A nanobody against the galactitol-specific phosphotransferase IIB component

The surface this nanobody covers is a stretch of helix and the neighbouring loops, offering hydrophobic side chains and exposed backbone. It belongs to the galactitol-specific phosphotransferase enzyme IIB component from Bacillales. Every structure and binding verdict here comes from prediction, and none from measurement.

Target: MKKVIVACGGGIATSTLIADKVRQTLDEAGIDYQLTQTTLSELVYEVSDADLIVTSMKVESDFGVPALSGAGFLTGINEKGIKEQIISALSD

Starting nanobody: QVQLVESGGGLVQPGGSLRLSCAASGFTSNILFVAWFRQAPGKEREGVSWLLLSLGLPTYVDSVKDRFTISRHNANNTVYLQMNMLKPEDTAIYYCAALEKGGSPPEPEDYKYWGQGTQVTVSS

This is the structural model for those sequences.
């Protein structure tokens, strides 16, 4: 079972939209997952055991848990590419 | 080998500023956080600030929020702690530490990598 965190700096509506798209992606791929939607301030407590972070923020480095920007889900740009990245990050 | 070296401590008056540096080397991809801890005489080591390396996201304890800023300069792999509006209660040995995935950020015993510490003294 994969632990996926959705964490955004925006309001709950932004976070929920991204989380819904992530759930849809994982359900369609048949991946067994647990999704946690959290704030940036609480992320420090959730991240240690996560397999993937999906965020509206810019990813700055490759250290620690894999992280992806889901900002394209908000804009509608490159949603297919983001879905493929999510699946790839959890398939290894 | 992961190594952390702190510098920048010293004696300052109340209201003063110091910038601490943590020169990091040998980080593997498993490093999740760099954090600053401090230990005042006769007290337990306590967390001060954490930087989630993947996102550059800082976290602070309430007592230093708005006064301290943690940051990282990617080019030289150095983590900084800018300390402003220093108070006598900030007097402590300050330690840089690195946490691997699976550890709990607030728990000092979960950190595998520690610097030697740098003394900060706030006194008139």
């Amino acid at each position: 079972m994969k632990k996926v965190i959705v964490a955004c700096g925006g309001g709950i509506a932004t976070s929920t939209l991204i989380a819904d798209k992530v759930r849809q992606t994982l359900d369609e791929a048949g991946i067994d997952y647990q999704l946690t939607q959290t704030t940036l301030s609480e992320l420090v407590y959730e991240v240690s055991d996560a397999d993937l972070i999906v965020t509206s923020m810019k990813v700055e480095s490759d250290f620690g848990v894999p992280a992806l920007s889901g900002a394209g889900f908000l804009t509608g740009i490159n949603e297919k590419g983001i879905k493929e990245q999510i699946i790839s990050a959890l398939s290894d | 080998q992961v190594q952390l070296v702190e510098s920048g401590g010293g004696l300052v008056q109340p209201g003063g500023s110091l910038r601490l540096s943590c020169a990091a080397s040998g980080f593997t991809s498993n490093i999740l956080f760099v954090a600053w801890f401090r230990q005042a005489p006769g007290k337990e080591r306590e967390g001060v600030s954490w930087l989630l390396l993947s996102l550059g996201l800082p976290t602070y304890v309430d007592s230093v929020k708005d006064r301290f800023t943690i940051s990282r300069h990617n080019a030289n792999n150095t983590v900084y702690l800018q300390m402003n509006m220093l108070k006598p209660e900030d007097t402590a040995i300050y330690y840089c530490a690195a946490l691997e995935k699976g550890g709990s950020p607030p728990e000092p015993e979960d950190y595998k990598y520690w610097g030697q510490g740098t003394q900060v003294t706030v006194s008139s």

Numbering runs sequentially along each chain, without an antibody scheme. Each step alters the incumbent, the best design so far, and is judged against it. Substitutions are always in the binder.

Binder L52 in CDR2 rests on target L43 and V47, while G102 in CDR3 shares a backbone hydrogen bond with target S48. What are L52K and G102Q likely to do to binding? Likely diminish it greatly. No reliable pose emerges. Burying lysine against hydrophobic residues is a plausible cause, though the glutamine may contribute.

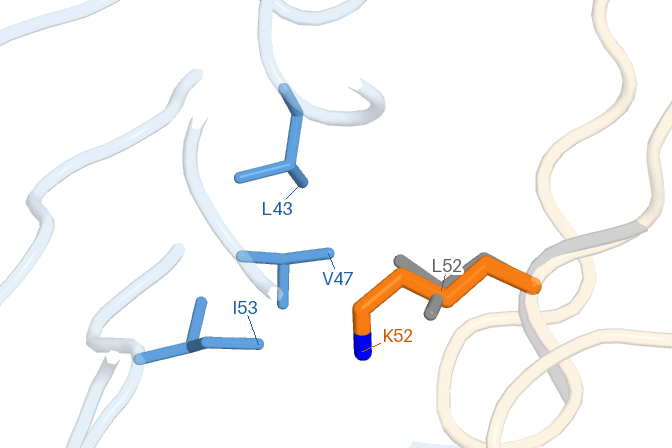
L52K overlaid on the earlier pose near target L43, V47 and I53, with the old side chain gray, the new orange and target residues blue. Dashes in these pictures mark polar contacts in a single prediction; the description keeps to bonds found in a majority of the models.

Binder P106 in CDR3 touches target Y45. Is P106F beneficial, detrimental or neutral? Strongly beneficial, the prediction says, and it enters the incumbent. Phenylalanine contacts both V44 and Y45, so its broad ring probably covers helix surface that proline cannot reach.

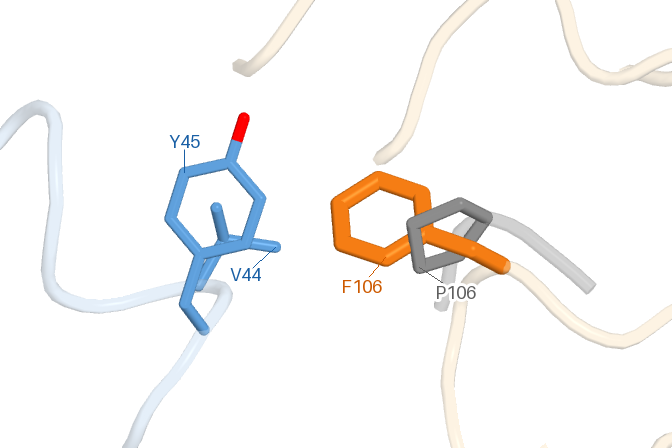
P106F with target V44 and Y45.

In CDR2, S54 bonds through its backbone to target E60 and S61, and L57 lies against target L40 and L43. True or false: S54T with L57D would boost affinity. False; predicted affinity falls sharply. The model settles on no dependable pose, perhaps because aspartate brings charge to a leucine patch.

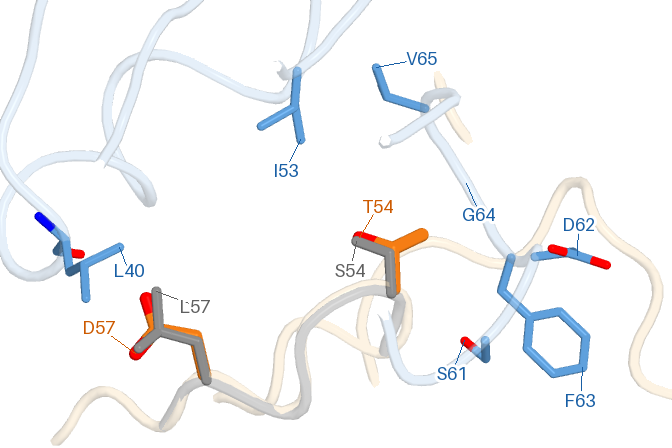
L57D and S54T overlaid on the earlier pose near target L40, I53 and S61.

Binder L55 leans on target V59, and G56 grazes target E60. If L55A and G56R were made, would binding suffer? Yes, badly, in the prediction. Without a trustworthy pose, we can only suspect lost hydrophobic contact, a loop that needs glycine's flexibility, or both.

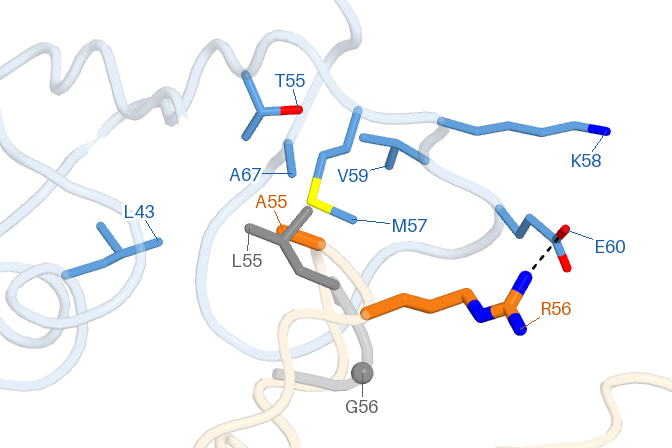
L55A and G56R near target M57, V59 and E60.

F33 in CDR1 covers target V44 and V47, and binder G102 bonds to the S48 backbone. True or false: F33I with G102L would cost binding. False; predicted binding is about level, and the incumbent stays. Isoleucine only brushes the valines, but leucine keeps the bond and reaches target D49, while binder T59 meets V44. Gains may offset losses.

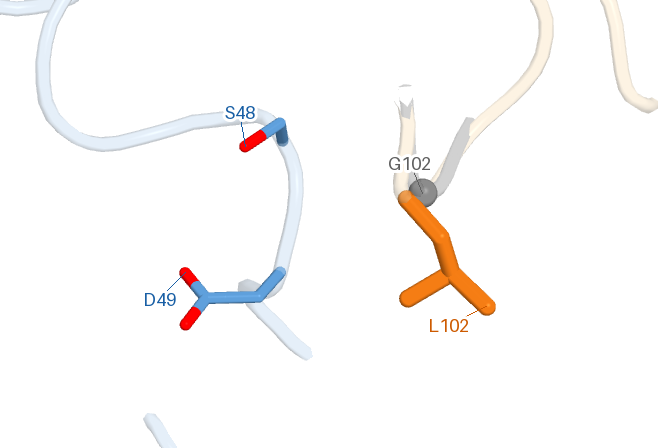
G102L with target S48 and D49.

L32 in CDR1 sits among target V47, S48, G64 and V65. What is L32G likely to do? Likely weaken binding severely. No credible pose remains. This lone substitution removes a side chain that bridges helix and loop, suggesting that it anchors the interface.

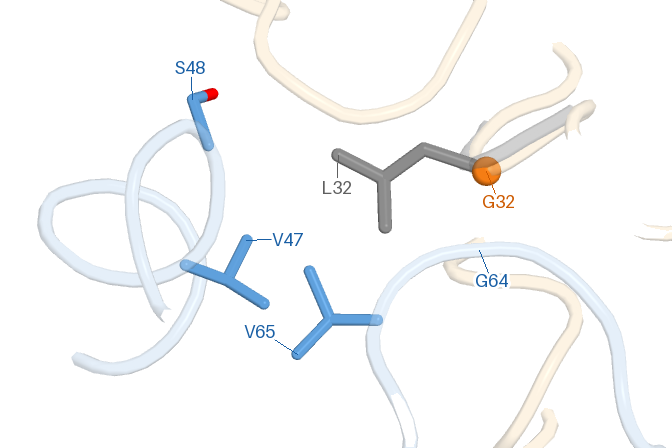
L32G overlaid on the earlier pose near target V47, S48, G64 and V65.

Take binder F33, on the target's two helix valines, and S54, bonded to target E60 and S61. Are F33H and S54A beneficial, detrimental or neutral? Detrimental, as modelled. Alanine keeps the backbone bonds and adds another to S61, but histidine hardly reaches the valines, and binder K101 leaves target G64. The more polar ring may suit this patch poorly.

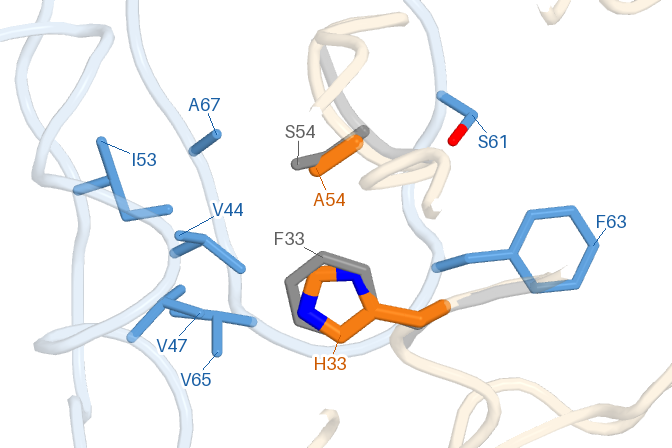
S54A and F33H near target V44, V47 and S61.

T28 in CDR1 skims target F63, and binder S54 holds those same backbone bonds. True or false: T28P with S54V would raise affinity. True, predicted affinity rises, and both are carried forward. Proline still only skims F63, valine adds a bond to S61, and binder K101 trades contact with G64 for a hydrogen bond to the target's A50 backbone. Alanine also made the extra S61 bond, so loop stiffening or valine's hydrophobic bulk may matter more.

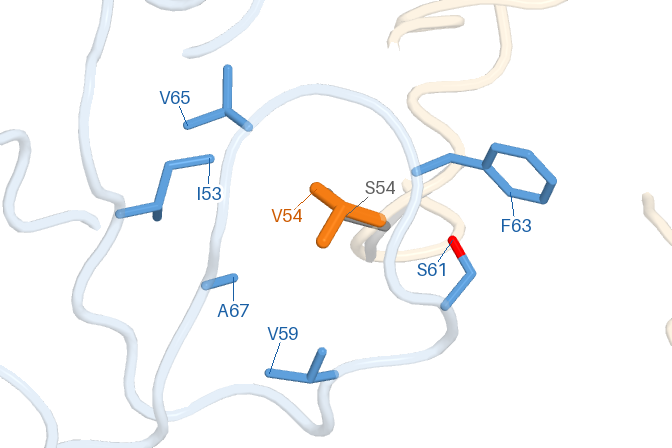
S54V near target V59, S61, F63 and V65.

F27 in CDR1 lies on target F63, and the backbone of binder G103 bonds to target S48. With F27L and G103Y, would binding suffer? No, it is predicted to improve, and both join the incumbent. Both contacts persist, while binder L32 leaves S48 and P105 leaves V44. The contacts do not explain the gain or apportion the credit.

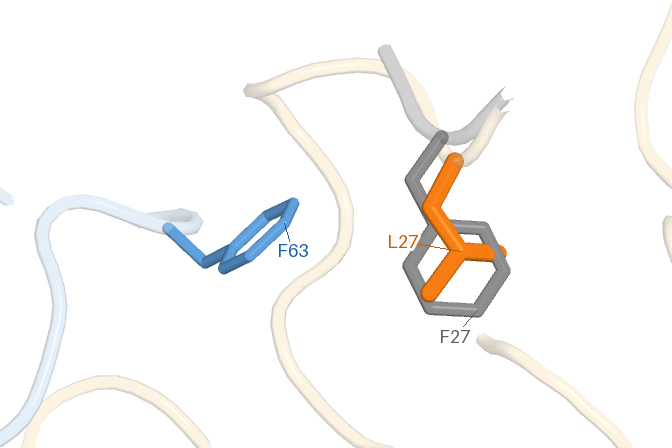
F27L with target F63.

Binder Y103 now bonds to S48, and F106 covers V44 and Y45. True or false: reverting through Y103G and F106P would cost binding. True, much of the predicted binding goes. Glycine keeps the bond, but proline loses V44 and scarcely meets Y45. Given the earlier gain from P106F alone, the missing ring is the likelier cause.

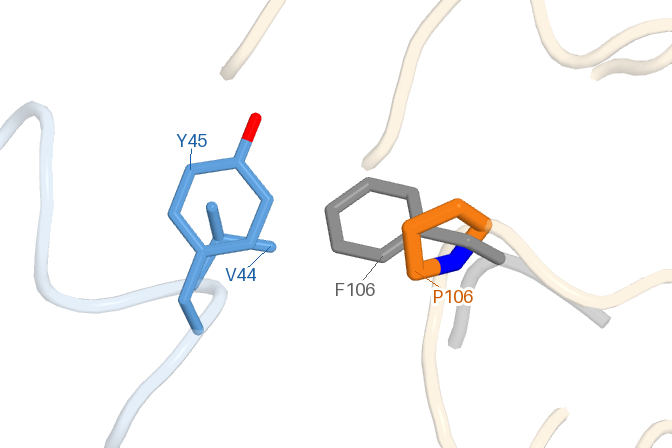
F106P with target V44 and Y45.

Binder L27 rests against target F63. What is L27R likely to do? Likely reduce binding steeply. Arginine finds no stable contact, binder R72 moves onto F63, and the backbone bonds from binder I31 to G64 and L53 to S61 disappear. A hydrophobic side chain here apparently helps seat the neighbouring loops.

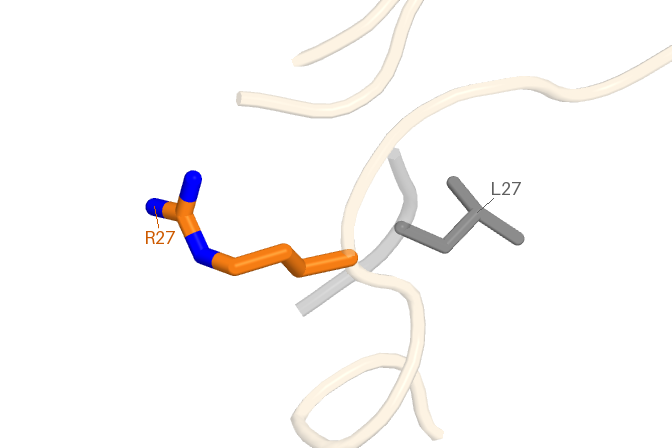
L27R, with the old binder overlaid on the new pose.

Binder L27 touches F63, and L32 touches V47, G64 and V65. How would you class L27R together with L32Y: beneficial, detrimental or neutral? Highly detrimental, by the prediction. Tyrosine exchanges G64 for S48, arginine again has no lasting partner, and backbone bonds to G64 and S61 break. Since L27R alone does comparable harm, we learn little about tyrosine.

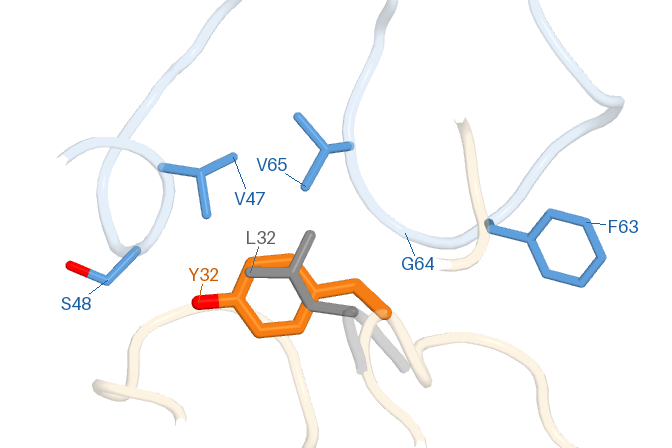
L32Y with target V47, S48, F63, G64 and V65.

Binder F33 covers V44 and V47, and L55 meets V59. True or false: F33G with L55F would strengthen binding. False; computed affinity drops a long way. The new phenylalanine reaches target L43, I53, T55, M57, V59 and A67, but glycine holds nothing, binder L32 loses V65, and Y103 loses its S48 bond. Extra contact in one place seemingly cannot repay a gap in another, or the larger ring itself shifts the fit.

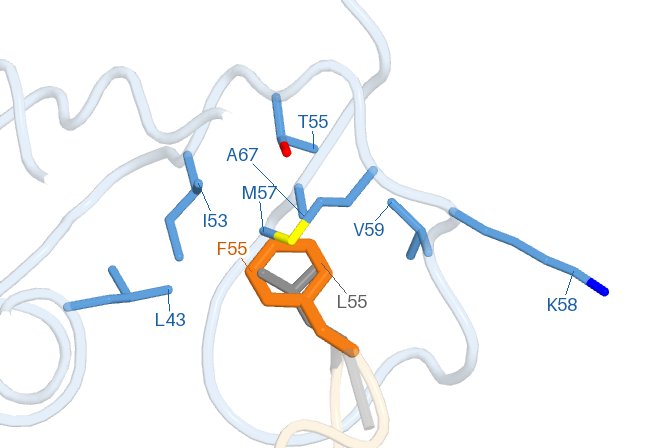
L55F among target L43, I53, T55, M57, V59 and A67.

Consider binder L27 on target F63 again. If L27M were made, would binding suffer? No, it is expected to hold roughly steady, and the incumbent keeps leucine. Methionine also contacts F63, consistent with a site that accepts several hydrophobic shapes.

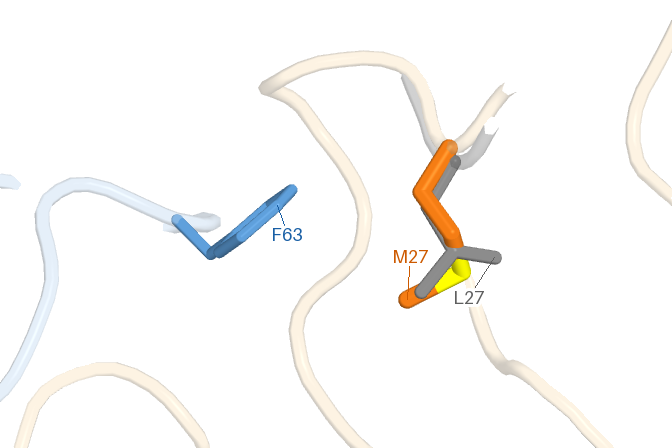
L27M with target F63.

K101 in CDR3 bonds to the target's A50 backbone and lies along V65. True or false: K101R would cost binding. False; predicted binding is essentially unchanged, so lysine stays. Arginine keeps both contacts and adds a salt bridge to target D51, while binder V54 loses one bond to S61. An exposed ion pair may bring little, since water competes for both charges.

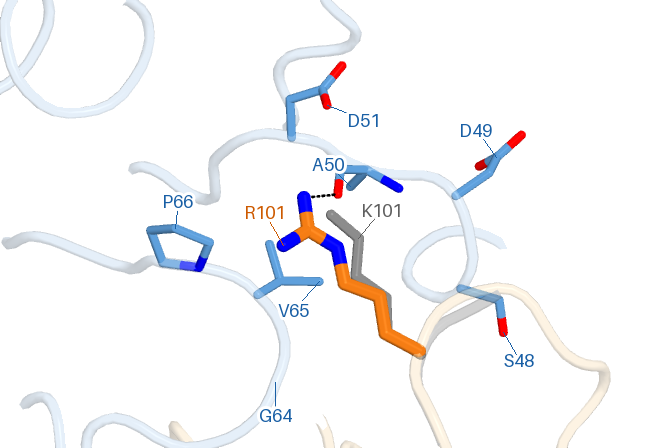
K101R near target A50, D51 and V65.

Binder F33 sits on V44 and V47, and K101 engages A50 and V65. What are F33L and K101F likely to do? Likely weaken binding greatly. Leucine just grazes V44. Phenylalanine lies against target A50, D51, V65 and P66 without the hydrogen bond, and CDR1 loses contacts with F63 and G64. Isoleucine at 33 was tolerated in another pairing, which points tentatively to the loss of lysine.

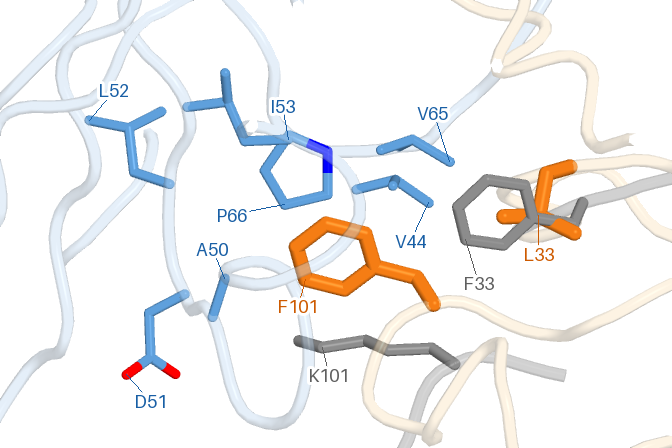
K101F and F33L near target V44, A50, D51, V65 and P66.

Binder P28 makes only glancing contact with target F63. Is P28V beneficial, detrimental or neutral? Detrimental, according to the model. Valine touches F63 just as lightly, and binder L32 regains S48, so contacts offer no explanation. Proline may help by restraining the shape of CDR1.

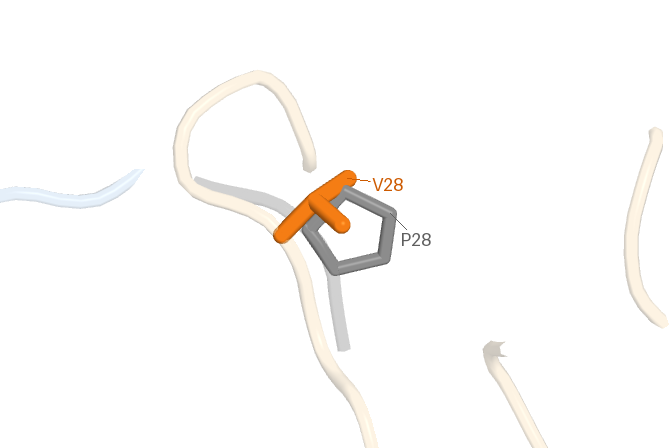
P28V in the binder.

The best design overall carries F27L, T28P, S54V, G103Y and P106F. It has a confidently modelled interface and is predicted to bind far better than the start.

Final nanobody: QVQLVESGGGLVQPGGSLRLSCAASGLPSNILFVAWFRQAPGKEREGVSWLLLVLGLPTYVDSVKDRFTISRHNANNTVYLQMNMLKPEDTAIYYCAALEKGYSPFEPEDYKYWGQGTQVTVSS

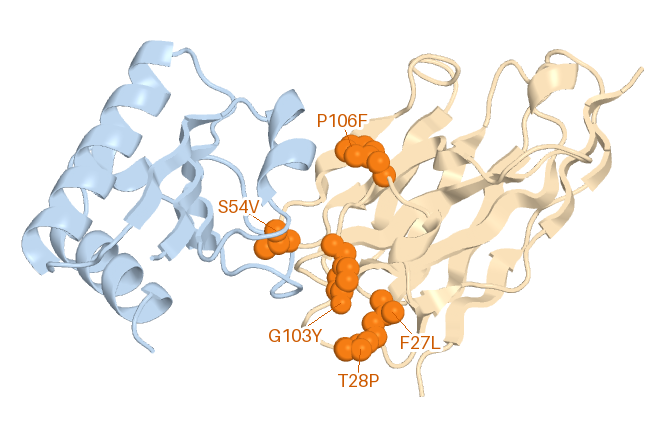
The final complex, target pale blue and binder pale orange, with side chains that differ from the start as orange spheres.

What does this target want? The predictions favor hydrophobic cover along its helix: an aromatic ring at binder 106 for V44 and Y45, leucine at 32 bridging V47 and V65, and a substantial nonpolar residue at 33. They retain leucines at 52, 55 and 57, although these change only in paired substitutions. Target F63 suits leucine or methionine at binder 27, with proline at 28, and the target's A50 backbone suits lysine or arginine at 101. Backbone hydrogen bonds complete the interface, from binder 29 and 31 to G64, from 53 and V54 to the E60 and S61 stretch, and from 102 and Y103 to S48.

The predictions argue against arginine at 27, glycine at 32 and proline at 106 and, less directly, against charge at 52 or 57 and stripping the side chain from 33. They do not reliably reward an added salt bridge or a wider spread of contacts.